# Side-chain swaps in an antibody Fv against an EthD domain-containing protein

The target was an EthD domain-containing protein from a Spirochaetota bacterium.

Target sequence: MMKVYTLHKLKKGSTMEDYKKWSPEDQRVNHEHPLVKSFEVYEVIGADKNTLPEIPLGKDAPFDVIEITEVESWEDFVKLCKDDKLEEIEKTWTEKFLDEDSLVVIAVRKI

Starting Fv, numbered sequentially along each chain: VH: QVQLVESGAEVKKPGSSVKVSCKASGGSSKSYDYSWVRQAPGRGLEWMGRFKPLFGITNYAQNFPGRVTITADKSTSTVYMELRSLTSDDTAVYYCARMEIGRGMDVWGQGTMVTVSS VL: AIRMTQSPSTLSASVGDRVTITCRASQTVGTKLAWYQQKPGKAPKLLIYDASTLQSGVPSRFSGSGSGTEFTLTISSLQPDDFATYYCQQYYASSPFTFGQGTRLEIK

Predicted structure:
């Protein structure tokens, strides 16, 4: 069992408001896929390298969106990425919402 | 404006391998996939597989059992197709083609003739 | 694999004719169907995608229709430049993507 973090900025000209209108369809398609054990999508609300409680959370985060996909293995994540059932949501994501130069994919396992 | 430029024609012996390159002039994008399609002389079109830059993923046509490898070099915007264990049935023009994710192939290379003869 | 069958295999027509080429899939492909034109010695050229959407730069005399298992490519008034072979292609299932066998359009 592993989690795959997909982190990215929104494409120039798109908004978090528009992303949030689309995201439920993205989440529905992922949740319906038999290889997906869980799928969660988070808005990044800030980042700060200095964690001081009296200081407002910084606004200059390197990402706008974090997706967390739970799968059995890396091989299952690769199968998911090849699946034709996800092509339409991938098209909308890449055309409207993904700043492609910002994309980071991180696979993790719980210690 | 994107152009796909393929490597030159090749003459090969049965049992050998061929590697064809496809350079995307004007760069590549994660919103496009790159397919390889071949056409034997006087015959129709046959899809061989694709490279999906989005996650660096490849998928292959099942009718080339273990003989095709598709790779890419992002720094040069170049996609490669290697076909192994060649027979005379592999004599064809090999095209690379760009496609929008989930769409048709809107840009094609000029084609690479591969001739397999003894 | 999803079989794509075109008819007719060869079609002879005159300049100005309305031409229709049919593509039949062995199972549903929804609207994930493209049409290509290929001239001898040249790469295929995309005409129609998503069954009915005209590719940018393609003359409006070309049109596509259909969904599921039956699709048509229509040329409303045949021009001399339209002499070519036409292919349909499904991209509904990448196991594998498949093309029709082609329709050779000959000008009488």

All structures and all effects on binding described here were predicted by computation, not measured.

## Step 1: Heavy-chain E100K

Heavy-chain E100K, applied to the starting design, yielded a tighter predicted binder. In CDR-H3, the glutamate had lain close to target E95, acid beside acid. Lysine packed against E95 and formed a salt bridge with it, presumably turning repulsion into attraction. This variant became the incumbent, the best design so far and the base for further swaps.

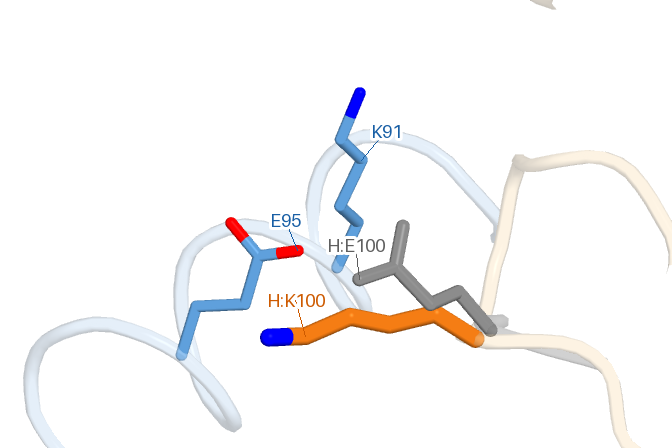
Heavy-chain E100K with target K91 and E95, showing the old side chain in gray, the new one in orange and target residues in blue. The close-ups each come from a single predicted structure, whose polar contacts are dashed; the description keeps to bonds found in a majority of the models.

## Step 2: Heavy-chain K30N

Swapping in heavy-chain K30N left the Fv a weaker predicted binder. This CDR-H1 position kept its backbone hydrogen bond and packing with target E100, but the shorter asparagine no longer reached target L103. Lysine's length, and perhaps its charge near an acid, seemed useful, and it was retained.

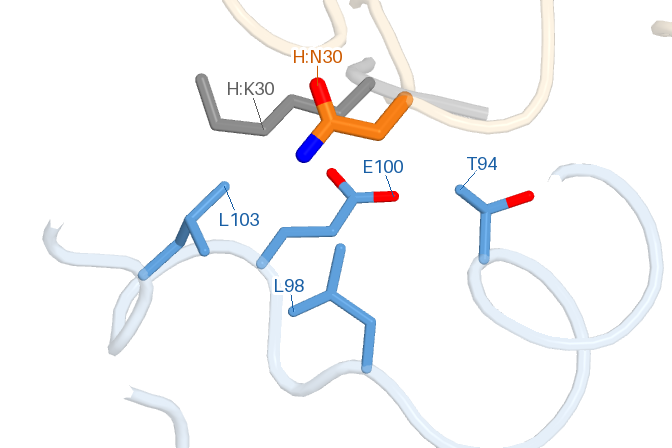
Heavy-chain K30N with target T94, L98, E100 and L103.

## Step 3: Heavy-chain L54S

In silico, the affinity of the heavy-chain L54S variant declined relative to the incumbent. The CDR-H2 leucine had packed against E90, W93 and T94 on a target helix. Serine offered only a hydrogen bond to E90, probably poor compensation for the lost nonpolar surface. Heavy-chain D33 also came close to that same target acid. Leucine stayed.

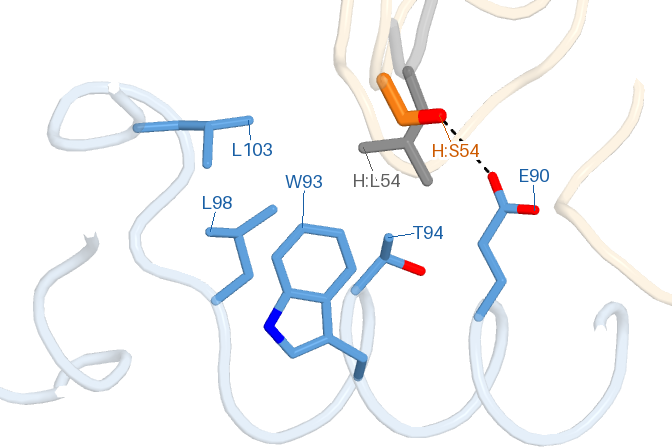
Heavy-chain L54S with target E90, W93, T94, L98 and L103.

## Step 4: Heavy-chain K52R

Heavy-chain K52R was predicted to be detrimental to binding. The CDR-H2 lysine had formed salt bridges with target E87 and E90. Arginine kept the E90 bridge but exchanged the other for a hydrogen bond to the backbone of target C81. Although the charge was conserved, the broader guanidinium group apparently fitted the pair of acids less well, and the swap was dropped.

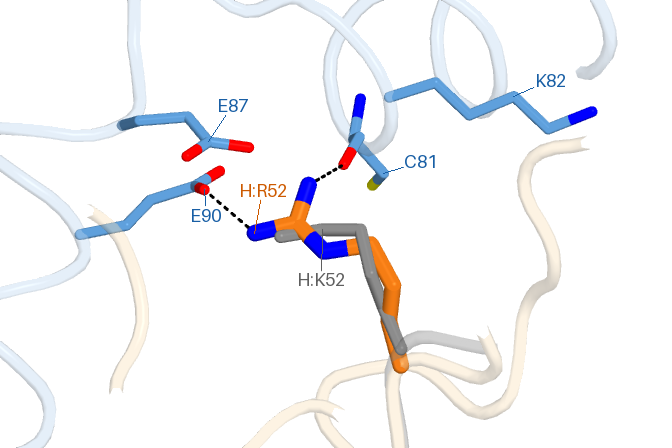
Heavy-chain K52R with target C81, K82, E87 and E90.

## Step 5: Heavy-chain K52N

With heavy-chain K52N in place, predicted binding was far weaker than for the incumbent. The modelled pose was too uncertain to assign new contacts. A short, neutral asparagine could not supply lysine's salt bridges to target E87 and E90, so both charge and shape seemed to matter here. Lysine remained.

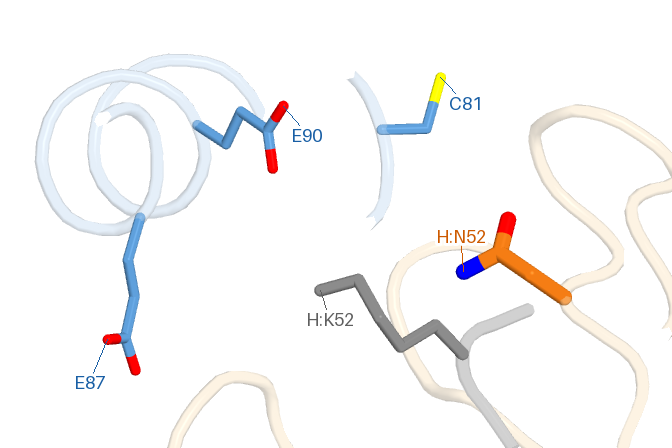
Heavy-chain K52N with target C81, E87 and E90.

## Step 6: Heavy-chain I57V

Heavy-chain I57V yielded a tighter predicted binder than the incumbent. Both residues packed against target C81 and K82 from CDR-H2, so the contacts did not explain the gain. Valine, smaller by a methylene group, may simply have fitted more easily. The swap was carried forward alongside heavy-chain E100K.

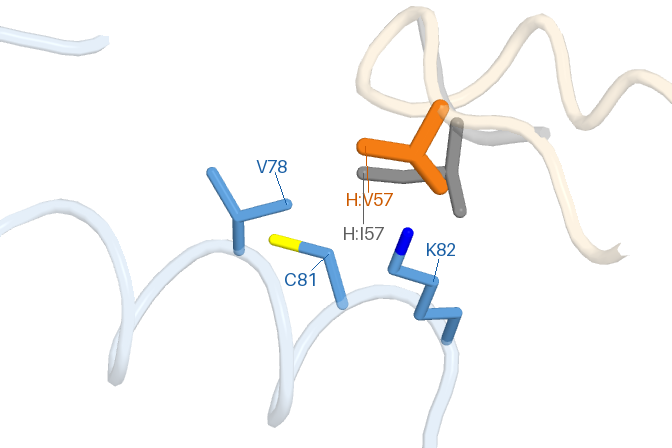
Heavy-chain I57V with target V78, C81 and K82.

## Step 7: Heavy-chain S29R and I101Y

Swapping in heavy-chain S29R and I101Y together weakened predicted binding. In CDR-H1, arginine replaced serine's hydrogen bond to target E100 with a salt bridge. In CDR-H3, tyrosine packed against target E87 and K91, whereas isoleucine had met E90 and K91. Heavy-chain K52 gained a hydrogen bond to the target C81 backbone, while heavy-chain R103 lost its packing on target K91 and its bridge to E95. The bulky ring may have disturbed the loop, but neither swap was tested alone, and both were dropped.

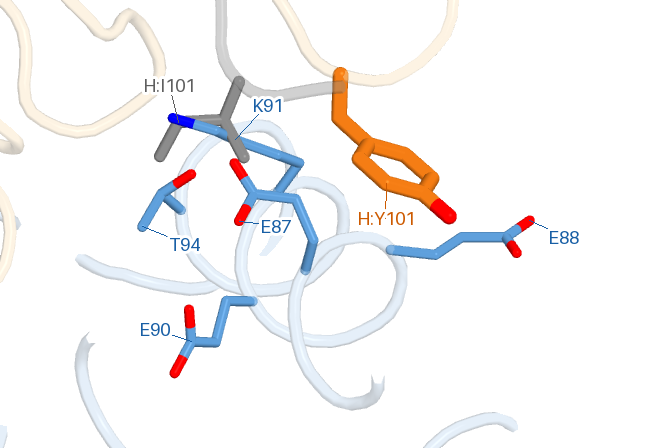
Heavy-chain I101Y with target E87, E88, E90, K91 and T94.

## Step 8: Heavy-chain F55Y and V57I

The computed affinity of the variant carrying heavy-chain F55Y and V57I fell far below the incumbent's. Both CDR-H2 positions kept their target partners: C81, W93 and V105 for position 55, and C81 and K82 for position 57. Heavy-chain R103 again lost its packing on target K91 and its bridge to E95. Undoing step 6 probably cost something, and tyrosine's hydroxyl may have suited the nonpolar patch poorly, but their shares could not be separated. The incumbent stood.

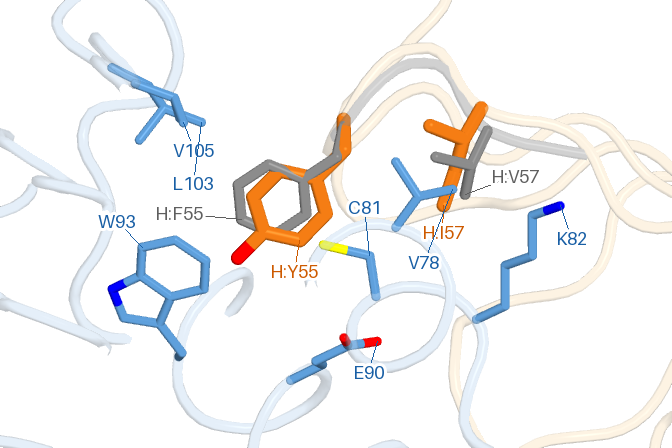
Heavy-chain F55Y and V57I with target V78, C81, K82, E90, W93, L103 and V105.

## Step 9: Heavy-chain N59E

Heavy-chain N59E was predicted to be highly detrimental. The CDR-H2 asparagine had hydrogen-bonded to the backbone of target K82. Glutamate, unable to donate such a bond, only packed against K82 and made no salt bridge.

The changes spread further. Heavy-chain F55 and V57 picked up target F77 and V78, respectively, but heavy-chain K30 lost target L103. Target D84 lost its bridge to heavy-chain R50 and its hydrogen bond to the light-chain S94 backbone. An extra acid may have unsettled this charged network, and asparagine was kept.

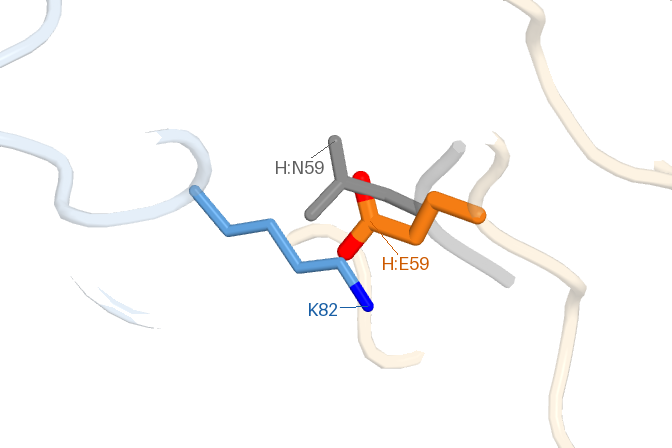
Heavy-chain N59E with target K82.

## Step 10: Light-chain A93V

With light-chain A93V in place, predicted binding was about the same as for the incumbent. Alanine and valine alike only grazed target D84 from CDR-L3, so the added bulk apparently found little to pack against. The swap was not adopted.

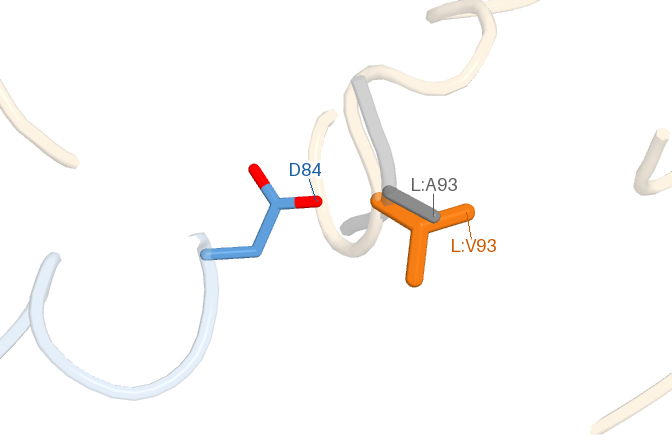
Light-chain A93V with target D84.

## Step 11: Heavy-chain R103P and light-chain Y92G

Heavy-chain R103P and light-chain Y92G, applied together, yielded a far looser predicted binder. The CDR-H3 arginine had bridged to target E95 and packed against the like-charged K91, whereas proline made no lasting contact. In CDR-L3, glycine merely brushed target D84, as tyrosine had. Light-chain S94 lost a hydrogen bond to D84, and heavy-chain K52 gained one to the target C81 backbone. Proline restricts a backbone and glycine loosens it, so either might have altered its loop. Both were discarded.

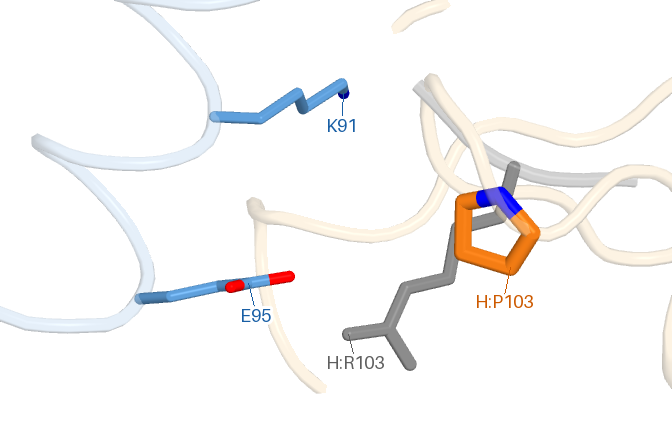
Heavy-chain R103P with target K91 and E95.

## Step 12: Heavy-chain R103G

Swapping in heavy-chain R103G left the Fv an equally good binder in the prediction. Glycine gave up arginine's contacts, while heavy-chain I101 gained packing on target T94. Attraction to target E95 may have been roughly cancelled by repulsion from K91. Losing arginine's contacts was therefore unlikely to explain the declines in steps 7, 8 and 11. The incumbent was unchanged.

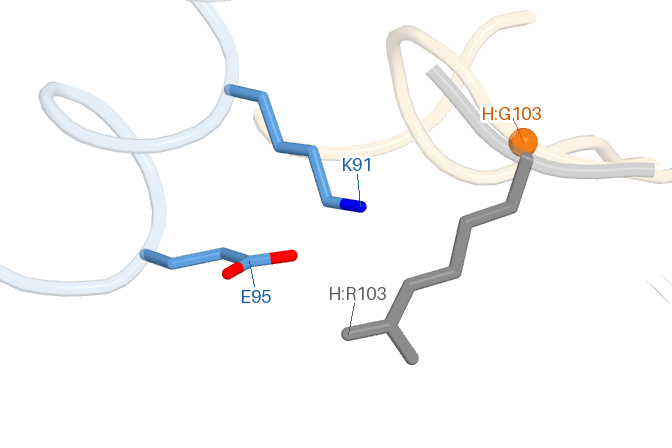
Heavy-chain R103G with target K91 and E95.

## Step 13: Light-chain A93Q

In silico, the affinity of the light-chain A93Q variant was on par with the incumbent's. Despite its length and polar amide, glutamine stayed at the fringe of target D84, like alanine and valine. The position appeared tolerant, and alanine was left in place.

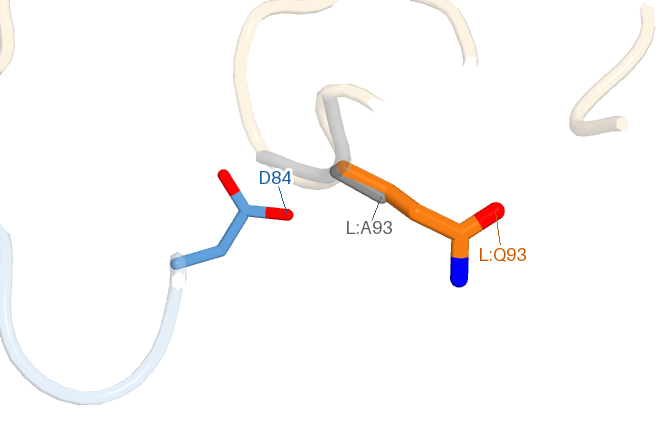
Light-chain A93Q with target D84.

## Step 14: Heavy-chain L54T

Heavy-chain L54T was predicted to harm binding. Threonine hydrogen-bonded to target E90 and, unlike serine, still packed against W93, but it lost leucine's packing on E90 and T94. Heavy-chain S31 and I101 made contact with target T94 instead, and heavy-chain D33 again approached target E90. Both small polar replacements thus pointed to a need for a larger hydrophobic side chain, and leucine stayed.

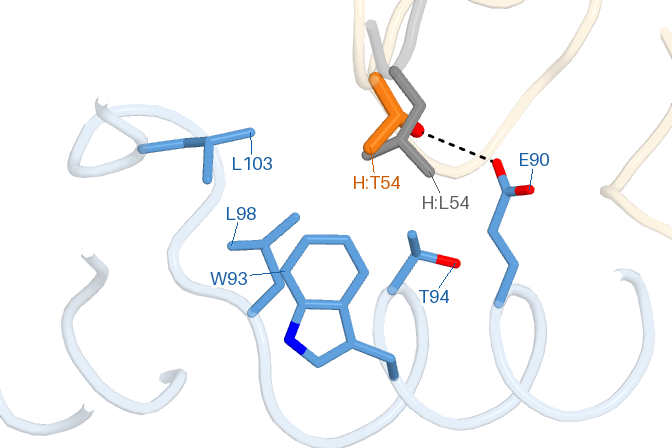
Heavy-chain L54T with target E90, W93, T94, L98 and L103.

## Step 15: Heavy-chain R50Y

With heavy-chain R50Y in place, predicted binding was weaker than for the incumbent. The CDR-H2 arginine had formed salt bridges with target D84 and E87. Tyrosine only skimmed target K82, and heavy-chain V57 lost its packing on that residue. The missing positive charge was the likely cause, and the swap was rejected.

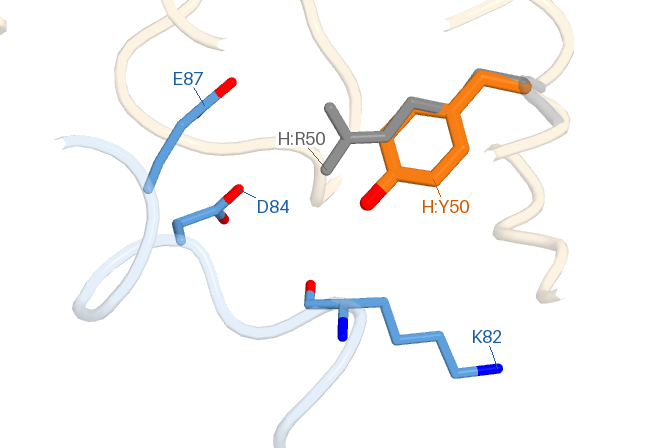
Heavy-chain R50Y with target K82, D84 and E87.

## Step 16: Heavy-chain I101E

Heavy-chain I101E yielded a far looser predicted binder. Isoleucine had packed against target E90 and K91, whose side chains have nonpolar stems beneath their charged tips. Glutamate made only glancing contact with target E87 and K91, and heavy-chain K30 lost target L103. The swap probably both removed packing and put negative charge among the target's acids. Isoleucine was retained.

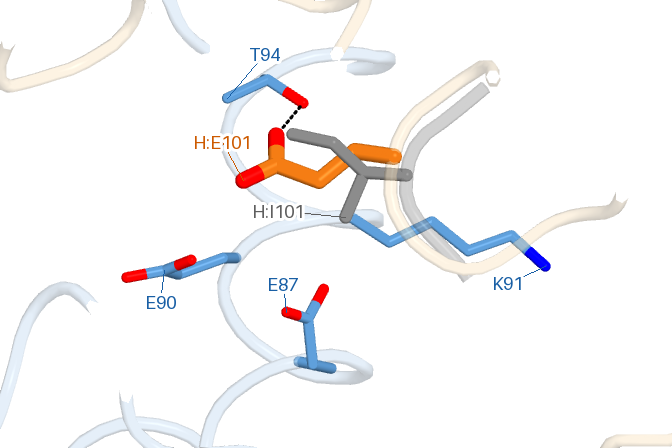
Heavy-chain I101E with target E87, E90, K91 and T94.

## Step 17: Heavy-chain R50H

Swapping in heavy-chain R50H left a much weaker predicted binder. Histidine, shorter and mostly uncharged at neutral pH, made no stable target contact. Arginine's bridges to target D84 and E87 vanished, as did those from heavy-chain K52 to target E87 and E90. Heavy-chain F55 gained packing on target F77, N59 hydrogen-bonded to target K82, and D33 moved away from target E87, evidently without making up the loss. Arginine seemed to support the wider charged network and was kept.

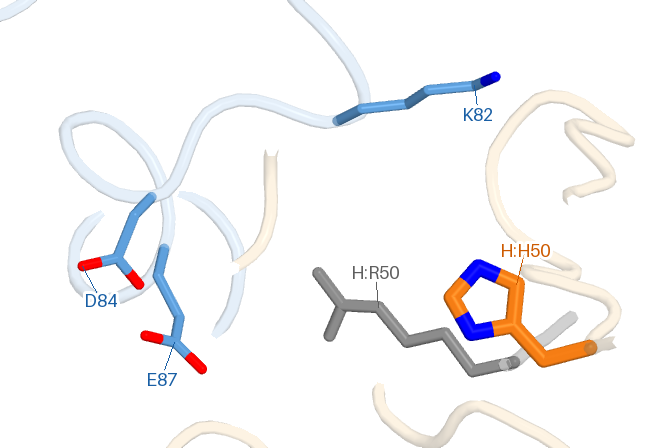
Heavy-chain R50H with target K82, D84 and E87.

## Step 18: Heavy-chain M99Q and R103G

The computed affinity of the variant carrying heavy-chain M99Q and R103G improved over the incumbent's. At CDR-H3 position 99, neither methionine nor glutamine made lasting contact with the target, and glycine again gave up arginine's contacts with target K91 and E95. Since R103G alone had been neutral, the gain pointed to M99Q, by itself or in concert with the glycine. The contacts did not explain it, though a change in loop shape was possible. Both swaps were adopted.

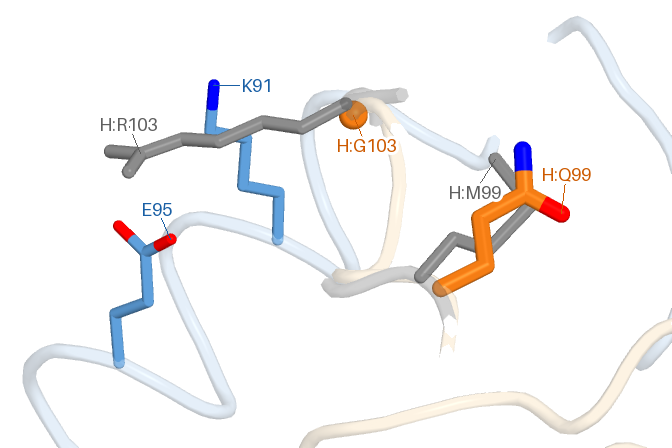
Heavy-chain R103G and M99Q with target K91 and E95.

## The final design

The best design carried heavy-chain I57V, M99Q, E100K and R103G. It was predicted to bind far better than the starting Fv, with a confidently modelled interface.

Final sequence: VH: QVQLVESGAEVKKPGSSVKVSCKASGGSSKSYDYSWVRQAPGRGLEWMGRFKPLFGVTNYAQNFPGRVTITADKSTSTVYMELRSLTSDDTAVYYCARQKIGGGMDVWGQGTMVTVSS VL: AIRMTQSPSTLSASVGDRVTITCRASQTVGTKLAWYQQKPGKAPKLLIYDASTLQSGVPSRFSGSGSGTEFTLTISSLQPDDFATYYCQQYYASSPFTFGQGTRLEIK

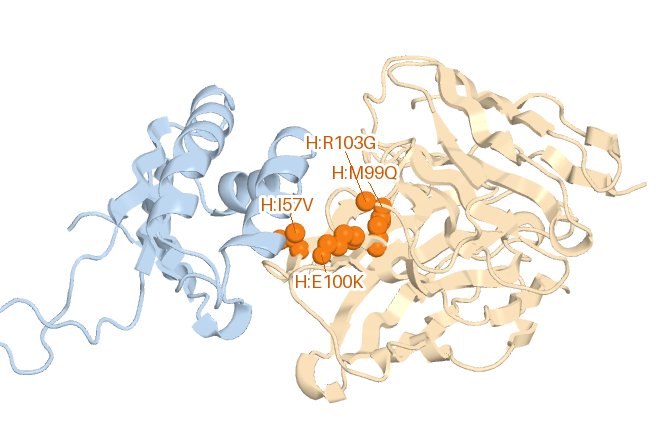
The final complex, with the target in pale blue, the binder in pale orange and side chains that differ from the start as orange spheres.

## What the target asked of a binder

The predictions favored positive charge facing the target's acidic helical surface: heavy-chain R50 for target D84 and E87, heavy-chain K52 for target E87 and E90, and heavy-chain K100 for target E95. Shape counted too, since arginine fell short of lysine at position 52.

They also favored hydrophobic packing beside these charges. On the heavy chain, L54 covered target E90, W93 and T94, F55 met target C81, W93 and V105, and I101 lay against the target helix around E90 and K91. Valine was preferred to isoleucine at position 57, against target C81 and K82. Heavy-chain K30 near target E100 and N59 near target K82 were worth keeping. Light-chain position 93 was tolerant, and heavy-chain position 103 needed no side chain, with glycine there faring best alongside heavy-chain Q99.

The predictions disfavored glutamate at heavy-chain positions 59, 100 and 101, small polar residues at 54, and, at 50 or 52, the loss of a long basic side chain.